Researcher: This site on a NUDIX hydrolase from Actinomycetes mixes acidic side chains, which are costly to pull out of water, with aromatic and aliphatic ones, which favor burial. How does a 63-residue minibinder accommodate both?

The target is: MLLGDHVSSVELRPLRYQFSAVCGDSYDDNWLVIGGTVTTPDGSWSLSDPCLLTDEAREVSAWLRAVAAGTVEVTRPDADGWLSPDTWFVEPVLAFSLVDRSEDGAVIRVHLSMEAAPPWQQGENGADIYQYFVEARVETGALLHAADQWDLDLASFPTR

The starting binder is: MIITDELAEKAYLLFKEMYQAFLDSGLSKQEAAEKAYDEVVKRLGIDNPVVAIKAAKKRRPSL

Modelled complex:
Amino acid sequence: MLLGDHVSSVELRPLRYQFSAVCGDSYDDNWLVIGGTVTTPDGSWSLSDPCLLTDEAREVSAWLRAVAAGTVEVTRPDADGWLSPDTWFVEPVLAFSLVDRSEDGAVIRVHLSMEAAPPWQQGENGADIYQYFVEARVETGALLHAADQWDLDLASFPTR
Amino acid sequence: MIITDELAEKAYLLFKEMYQAFLDSGLSKQEAAEKAYDEVVKRLGIDNPVVAIKAAKKRRPSL
Repeated sequence: MLLGDHVSSVELRPLRYQFSAVCGDSYDDNWLVIGGTVTTPDGSWSLSDPCLLTDEAREVSAWLRAVAAGTVEVTRPDADGWLSPDTWFVEPVLAFSLVDRSEDGAVIRVHLSMEAAPPWQQGENGADIYQYFVEARVETGALLHAADQWDLDLASFPTR
Repeated sequence: MIITDELAEKAYLLFKEMYQAFLDSGLSKQEAAEKAYDEVVKRLGIDNPVVAIKAAKKRRPSL
């Protein structure tokens, strides 16, 4: 799925299960390797990490549709400037929050932590978990299209 | 903190057990996970349990 515009964009895709053999562990059987490409004015980078469970991946498209429907609250920094994303996943590599919405679309944060963070955020001077993000401007139709494409890609990765 | 393979495996197994137990008790996913991470910190002395779990997961063969 593609989120954003010509200024800043995030492309994400489920690539494969992390472990090809089913072992009966509901966590190990359901880790998905997520691949992505991020483009910003500061640079471009790619990511590949087994950071979403099959059920968590479906929450991503559910959240995008909720933004399009106008049912997601804007997330503001707390008194200390700290951002807490709208989505919660066991691994905090990817997360999402709403910056602003209008009748025509939204500006969302794609939070990129740990293995998803750009090369210049790696190491001791990098941002804390959730505090690095890309703002993506997305029209309502593009939000719904991204959610549909994500679900089509996920059809190959049922919860097992 | 330096996390050995053994400590990482213990952290992952403990997290999964505690997370499922808290979910079964009726906590939300976020509440259950926060409590499970807290138990990993308390019982194993790990200051960043997410890093330990990721290390164990990356080294764990599928069985």

Modeller: Its three helices and a loop meet a surface made mostly of target loops. All structures and binding effects here come from computation, not measurement.

Researcher: Binder P61, in the tail loop, has no steady target contact. Is P61->R predicted to bind more tightly than the start?

Modeller: No, predicted binding is essentially unchanged, so proline stays. The arginine rests against target F19, while binder K57 stops packing against target P50, perhaps an even trade.

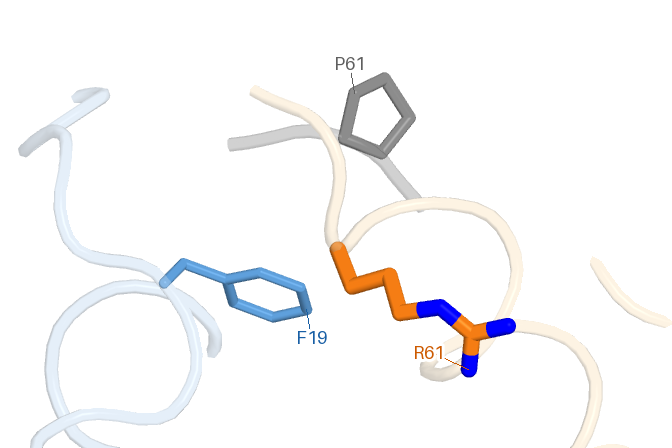
P61->R beside target F19, with the old side chain gray, the new one orange and target residues blue. These views use one predicted model apiece and draw its polar contacts as dashes; the text counts only contacts that most of the models share.

Researcher: K57, in binder helix 3, touches target Q18, W31 and P50, hydrogen-bonds to the P50 backbone and pairs with E91. What affinity change is expected from K57->R?

Modeller: An increase, making this the best design so far. Arginine keeps those partners and adds a hydrogen bond to target Q18, while binder K16 gains a salt bridge to target D28. The guanidinium group probably helps by offering more hydrogen-bond donors with the same charge.

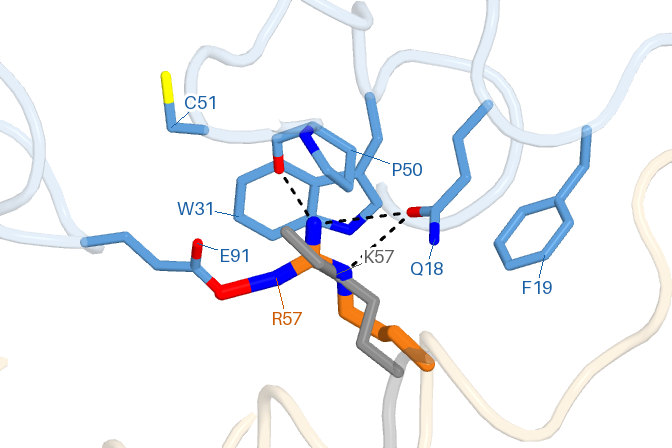
K57->R among target Q18, F19, W31, P50, C51 and E91.

Researcher: Nearby, binder K54 forms salt bridges with target D49, E91 and E115 and touches M114. Added to that design, does K54->R make a stronger or weaker predicted binder?

Modeller: A far stronger one, so both arginines carry forward. R54 keeps only target M114 and E115, but the binder shifts, bringing its V50 against target I129 and its I53 against target P92 and M114. The gain may come from this new hydrophobic fit.

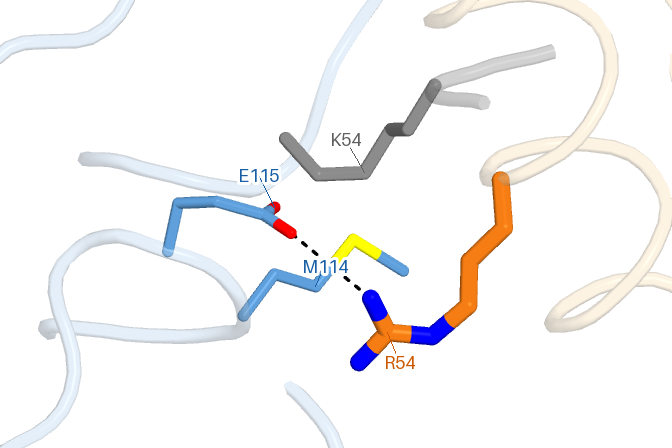
K54->R with target M114 and E115.

Researcher: Binder A56, also in helix 3, has no lasting partner. Would A56->V disrupt binding?

Modeller: No, modelled binding looks undisturbed, and alanine stays. Valine only grazes target E91, and binder F15 loses target V90. A carboxylate probably has little to offer the extra methyl groups.

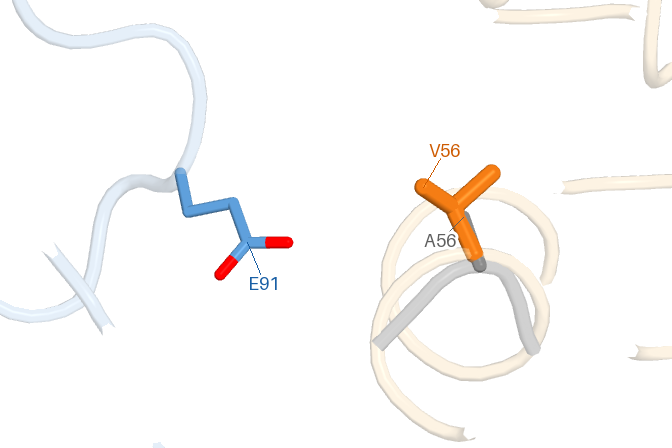
A56->V near target E91.

Researcher: Binder V51, on the same helix, also lacks a steady contact. Is predicted binding up, down or flat after V51->Q?

Modeller: Down, far below the best design so far. Glutamine finds no partner either, but the binder shifts, separating its V50 from target I129 and its I53 from target P92. Direct contacts do not explain why; valine may help position the helix.

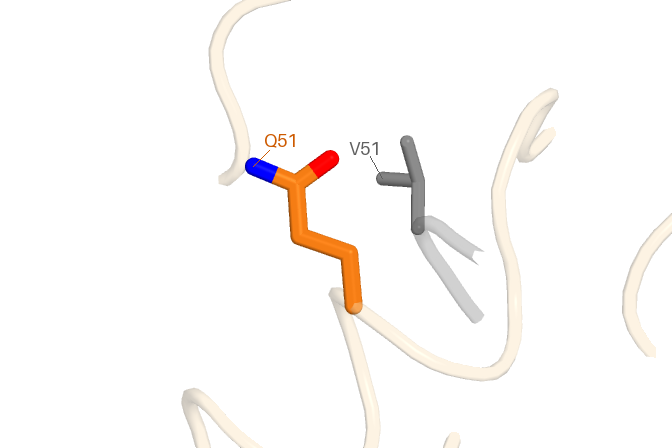
V51->Q, with no target residue close enough to draw.

Researcher: Q30, in binder helix 2, lies against target W88. What does Q30->I do to computed affinity?

Modeller: Reduces it sharply. Isoleucine still meets that ring, but the binder moves and loses polar links, including the one from its K16 to target D28. A branched, nonpolar side chain may seat differently against the tryptophan.

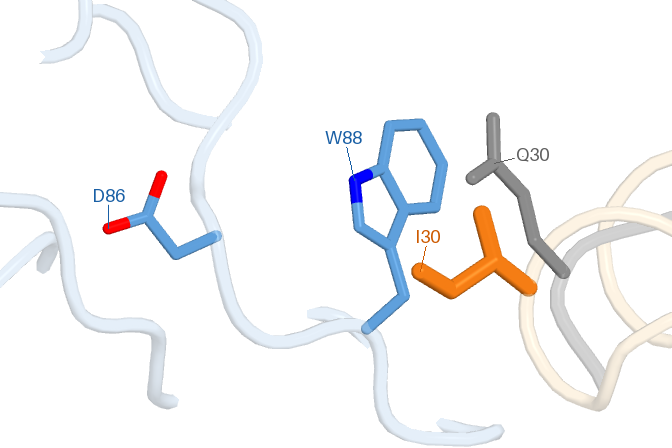
Q30->I with target D86 and W88.

Researcher: Y12, in binder helix 1, hydrogen-bonds to target D28 and W31. Is Y12->W predicted to bind more tightly than the best design so far?

Modeller: No, much more weakly. Tryptophan settles against target Y27 and V90, and in the shifted complex binder Y19 and F15 lose their respective contacts with them. The larger ring seems to compete with its own neighbors.

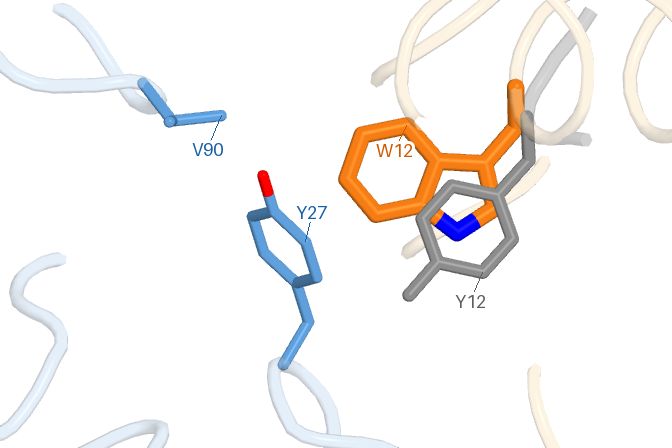
Y12->W with target Y27 and V90.

Researcher: K29, in binder helix 2, forms a salt bridge with target E59. What is the expected affinity change for K29->Y?

Modeller: A large decrease. No reliable bound arrangement emerges, so the new contacts are unknown. Losing the positive charge opposite the glutamate is a plausible cause.

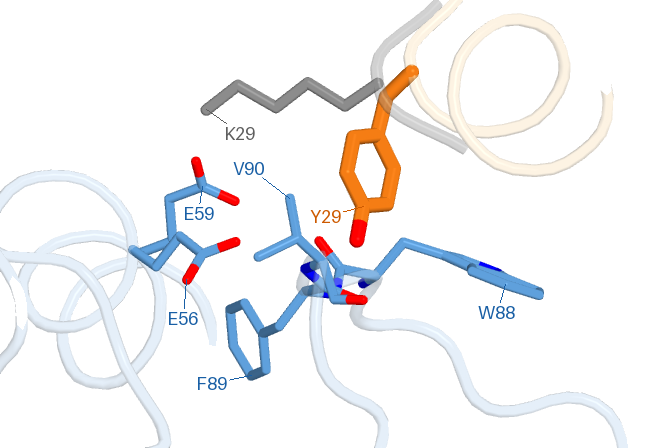
K29->Y laid onto the earlier pose, with target E56, E59, W88, F89 and V90.

Researcher: K16, in binder helix 1, pairs with target D25 and D28 and lies against Y27. Is the K16->L design predicted to be stronger or weaker?

Modeller: Far weaker, and it cannot be placed with confidence. Leucine can mimic lysine's hydrocarbon stem but not its charged tip, which the aspartates probably need.

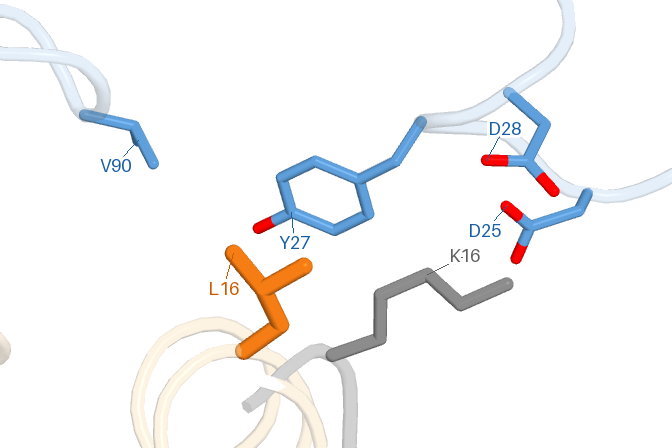
K16->L with target D25, Y27, D28 and V90.

Researcher: Back at binder K29, the partner of target E59, would K29->P disrupt binding?

Modeller: Yes, predicted binding is badly disrupted, and the binder's placement is uncertain. Like tyrosine, proline removes the charge, and it may also distort the helix.

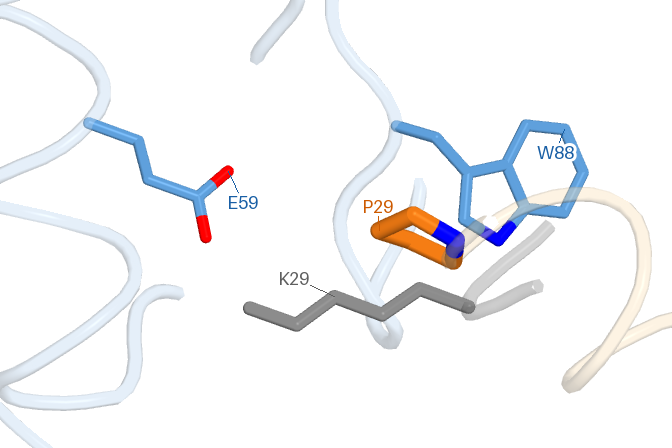
K29->P with target E59 and W88.

Researcher: R60, in the binder's tail, only brushes target F19 in the best design so far. Up, down or flat after R60->E?

Modeller: Predicted binding is steeply down, with no dependable complex. So light a contact hardly explains that. More likely, the acidic site repels the new negative charge.

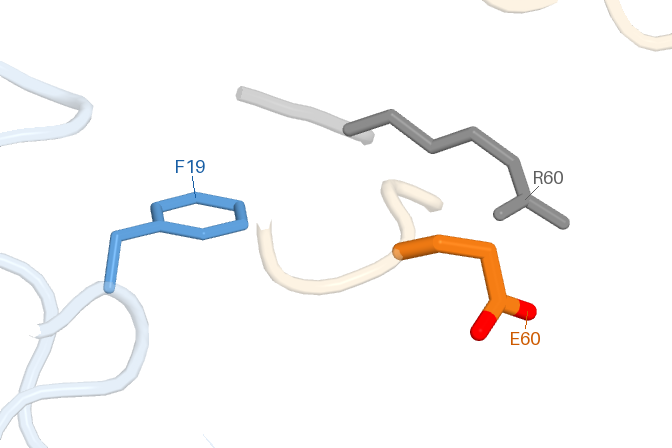
R60->E near target F19.

Researcher: Binder R54 touches target M114 and pairs with E115. What does R54->Y do to modelled affinity?

Modeller: Reduces it greatly, leaving no trustworthy pose. Lysine and arginine both form salt bridges here, which suggests that a neutral ring cannot satisfy the surrounding carboxylates.

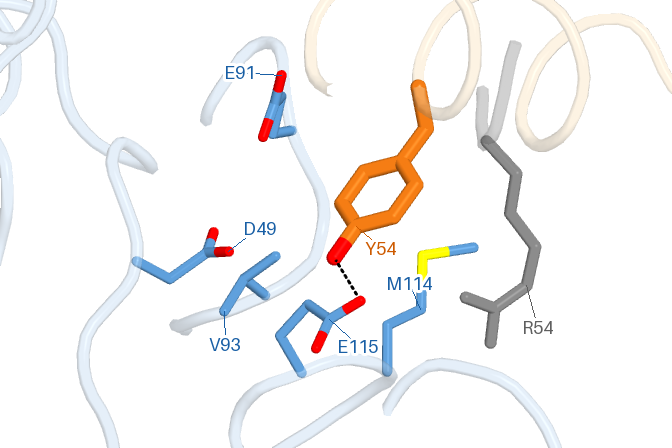
R54->Y with target D49, E91, V93, M114 and E115.

Researcher: Return to binder Y12 and its hydrogen bonds to target D28 and W31. Does the Y12->N design bind more tightly?

Modeller: No, computed binding is about the same, and tyrosine stays. Asparagine holds no steady contact, but the binder shifts and its K29 gains a salt bridge to target E56. Tyrosine's hydrogen bonds thus look replaceable, and tryptophan's problem is more probably bulk.

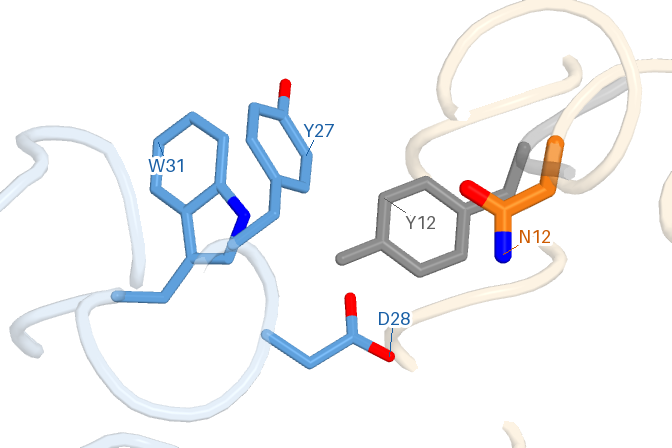
Y12->N with target Y27, D28 and W31.

Researcher: F15, in binder helix 1, rests on target V90. Does F15->Q give a stronger or weaker binder?

Modeller: A much weaker one is predicted. Glutamine hydrogen-bonds to target Y27, but binder Y19 and Q20 lose that residue, and binder K16 loses target D28. The new bond apparently cannot make up for the disturbed packing.

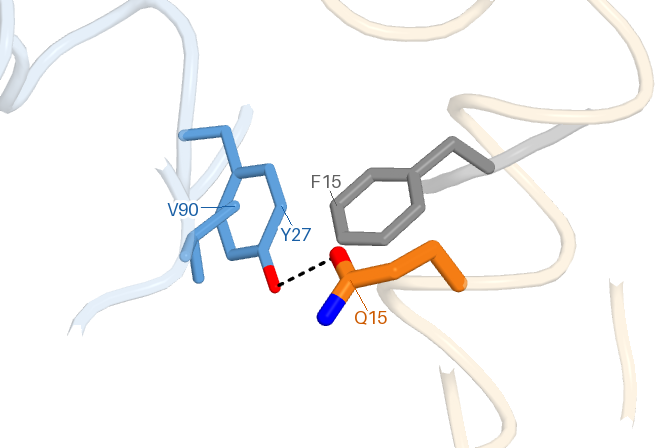
F15->Q with target Y27 and V90.

Researcher: Would K16->H disrupt binding, given the binder lysine's contacts with target D25, D28 and Y27?

Modeller: Yes, severely, in the prediction. Histidine still lies against target Y27, but the salt bridges vanish and the binder's tail rearranges its contacts. Histidine is mostly neutral, so packing without charge seems insufficient.

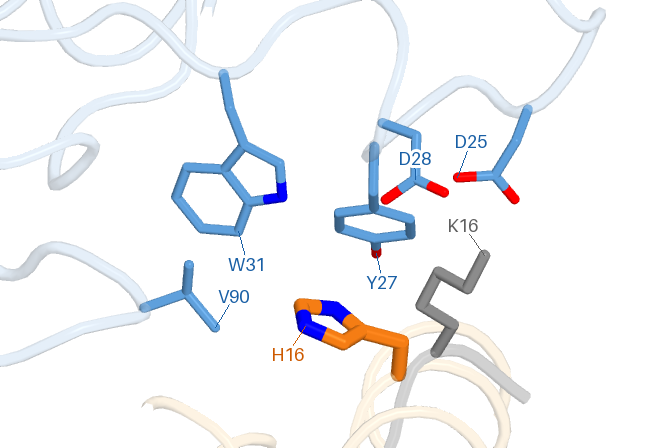
K16->H with target D25, Y27, D28, W31 and V90.

Researcher: And K16->N, replacing the same lysine by those aspartates: is expected binding up, down or flat?

Modeller: Far down, with no convincing bound structure. Asparagine is polar but short and uncharged. Together with leucine and histidine, it points to a need for positive charge here.

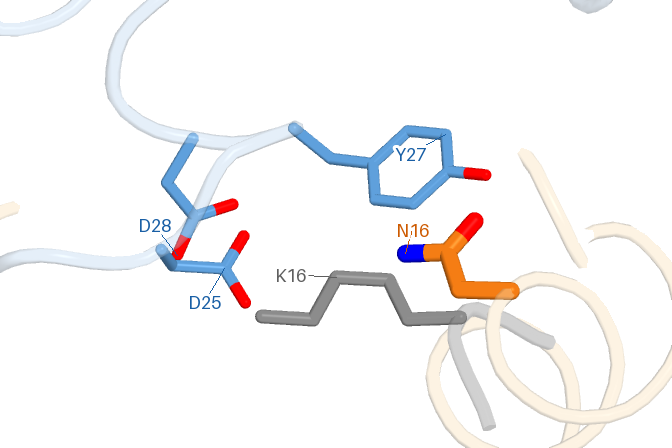
K16->N with target D25, Y27 and D28.

Researcher: At binder Q30, which lies against target W88, what does Q30->L do to predicted affinity?

Modeller: Reduces it greatly. Leucine scarcely reaches the ring, the binder shifts, and its R59 loses target Q18 and F19. As with isoleucine, glutamine's shape or polar tip may be missed, though the contacts do not say which.

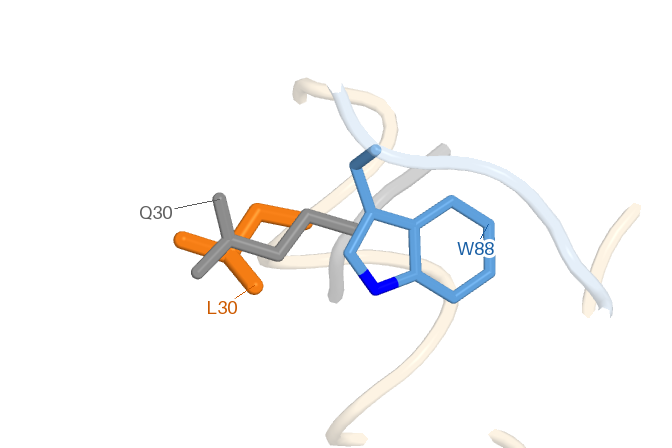
Q30->L beside target W88.

Researcher: Which design is best overall?

Modeller: The one carrying K57->R and K54->R. It is predicted to bind far better than the start, with a confidently modelled interface.

Its sequence is: MIITDELAEKAYLLFKEMYQAFLDSGLSKQEAAEKAYDEVVKRLGIDNPVVAIRAARKRRPSL

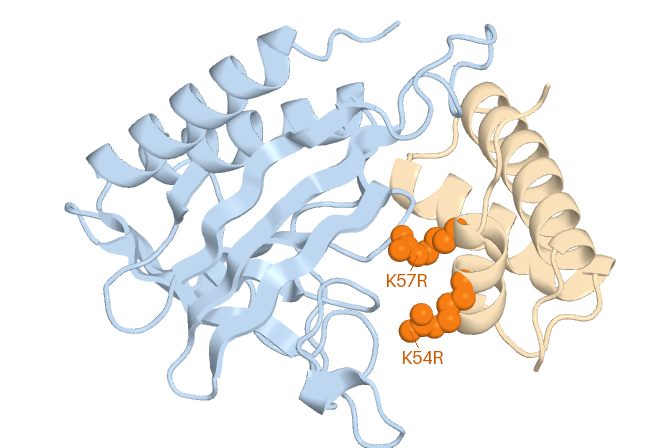
The final complex, with the target pale blue, the binder pale orange and the changed side chains, R54 and R57, as orange spheres.

Researcher: What does this target want from a binder?

Modeller: The predictions favor positive side chains facing its acids: binder K16 at target D25 and D28, binder K29 at target E59, and arginine over lysine at binder positions 54 and 57, by the target's D49, E91 and E115 cluster. In the final pose, binder R59 also reaches target E91 and the patch around Q18, F19 and W31.

They also favor nonpolar packing between those charges: binder F15 and Y19 over target V90 and Y27, and binder V50 and I53 over target I129, P92 and M114. Opposite target W88, binder Q30 fares better than either branched hydrophobic replacement.

They argue against neutral residues at binder positions 16, 29 and 54, an acid at 60, tryptophan at 12, and glutamine at 15 or 51. Binder N12, V56 and R61 are each tolerated without predicted gain, but binder V51 and R60 suggest that a residue with little target contact is not necessarily free to change.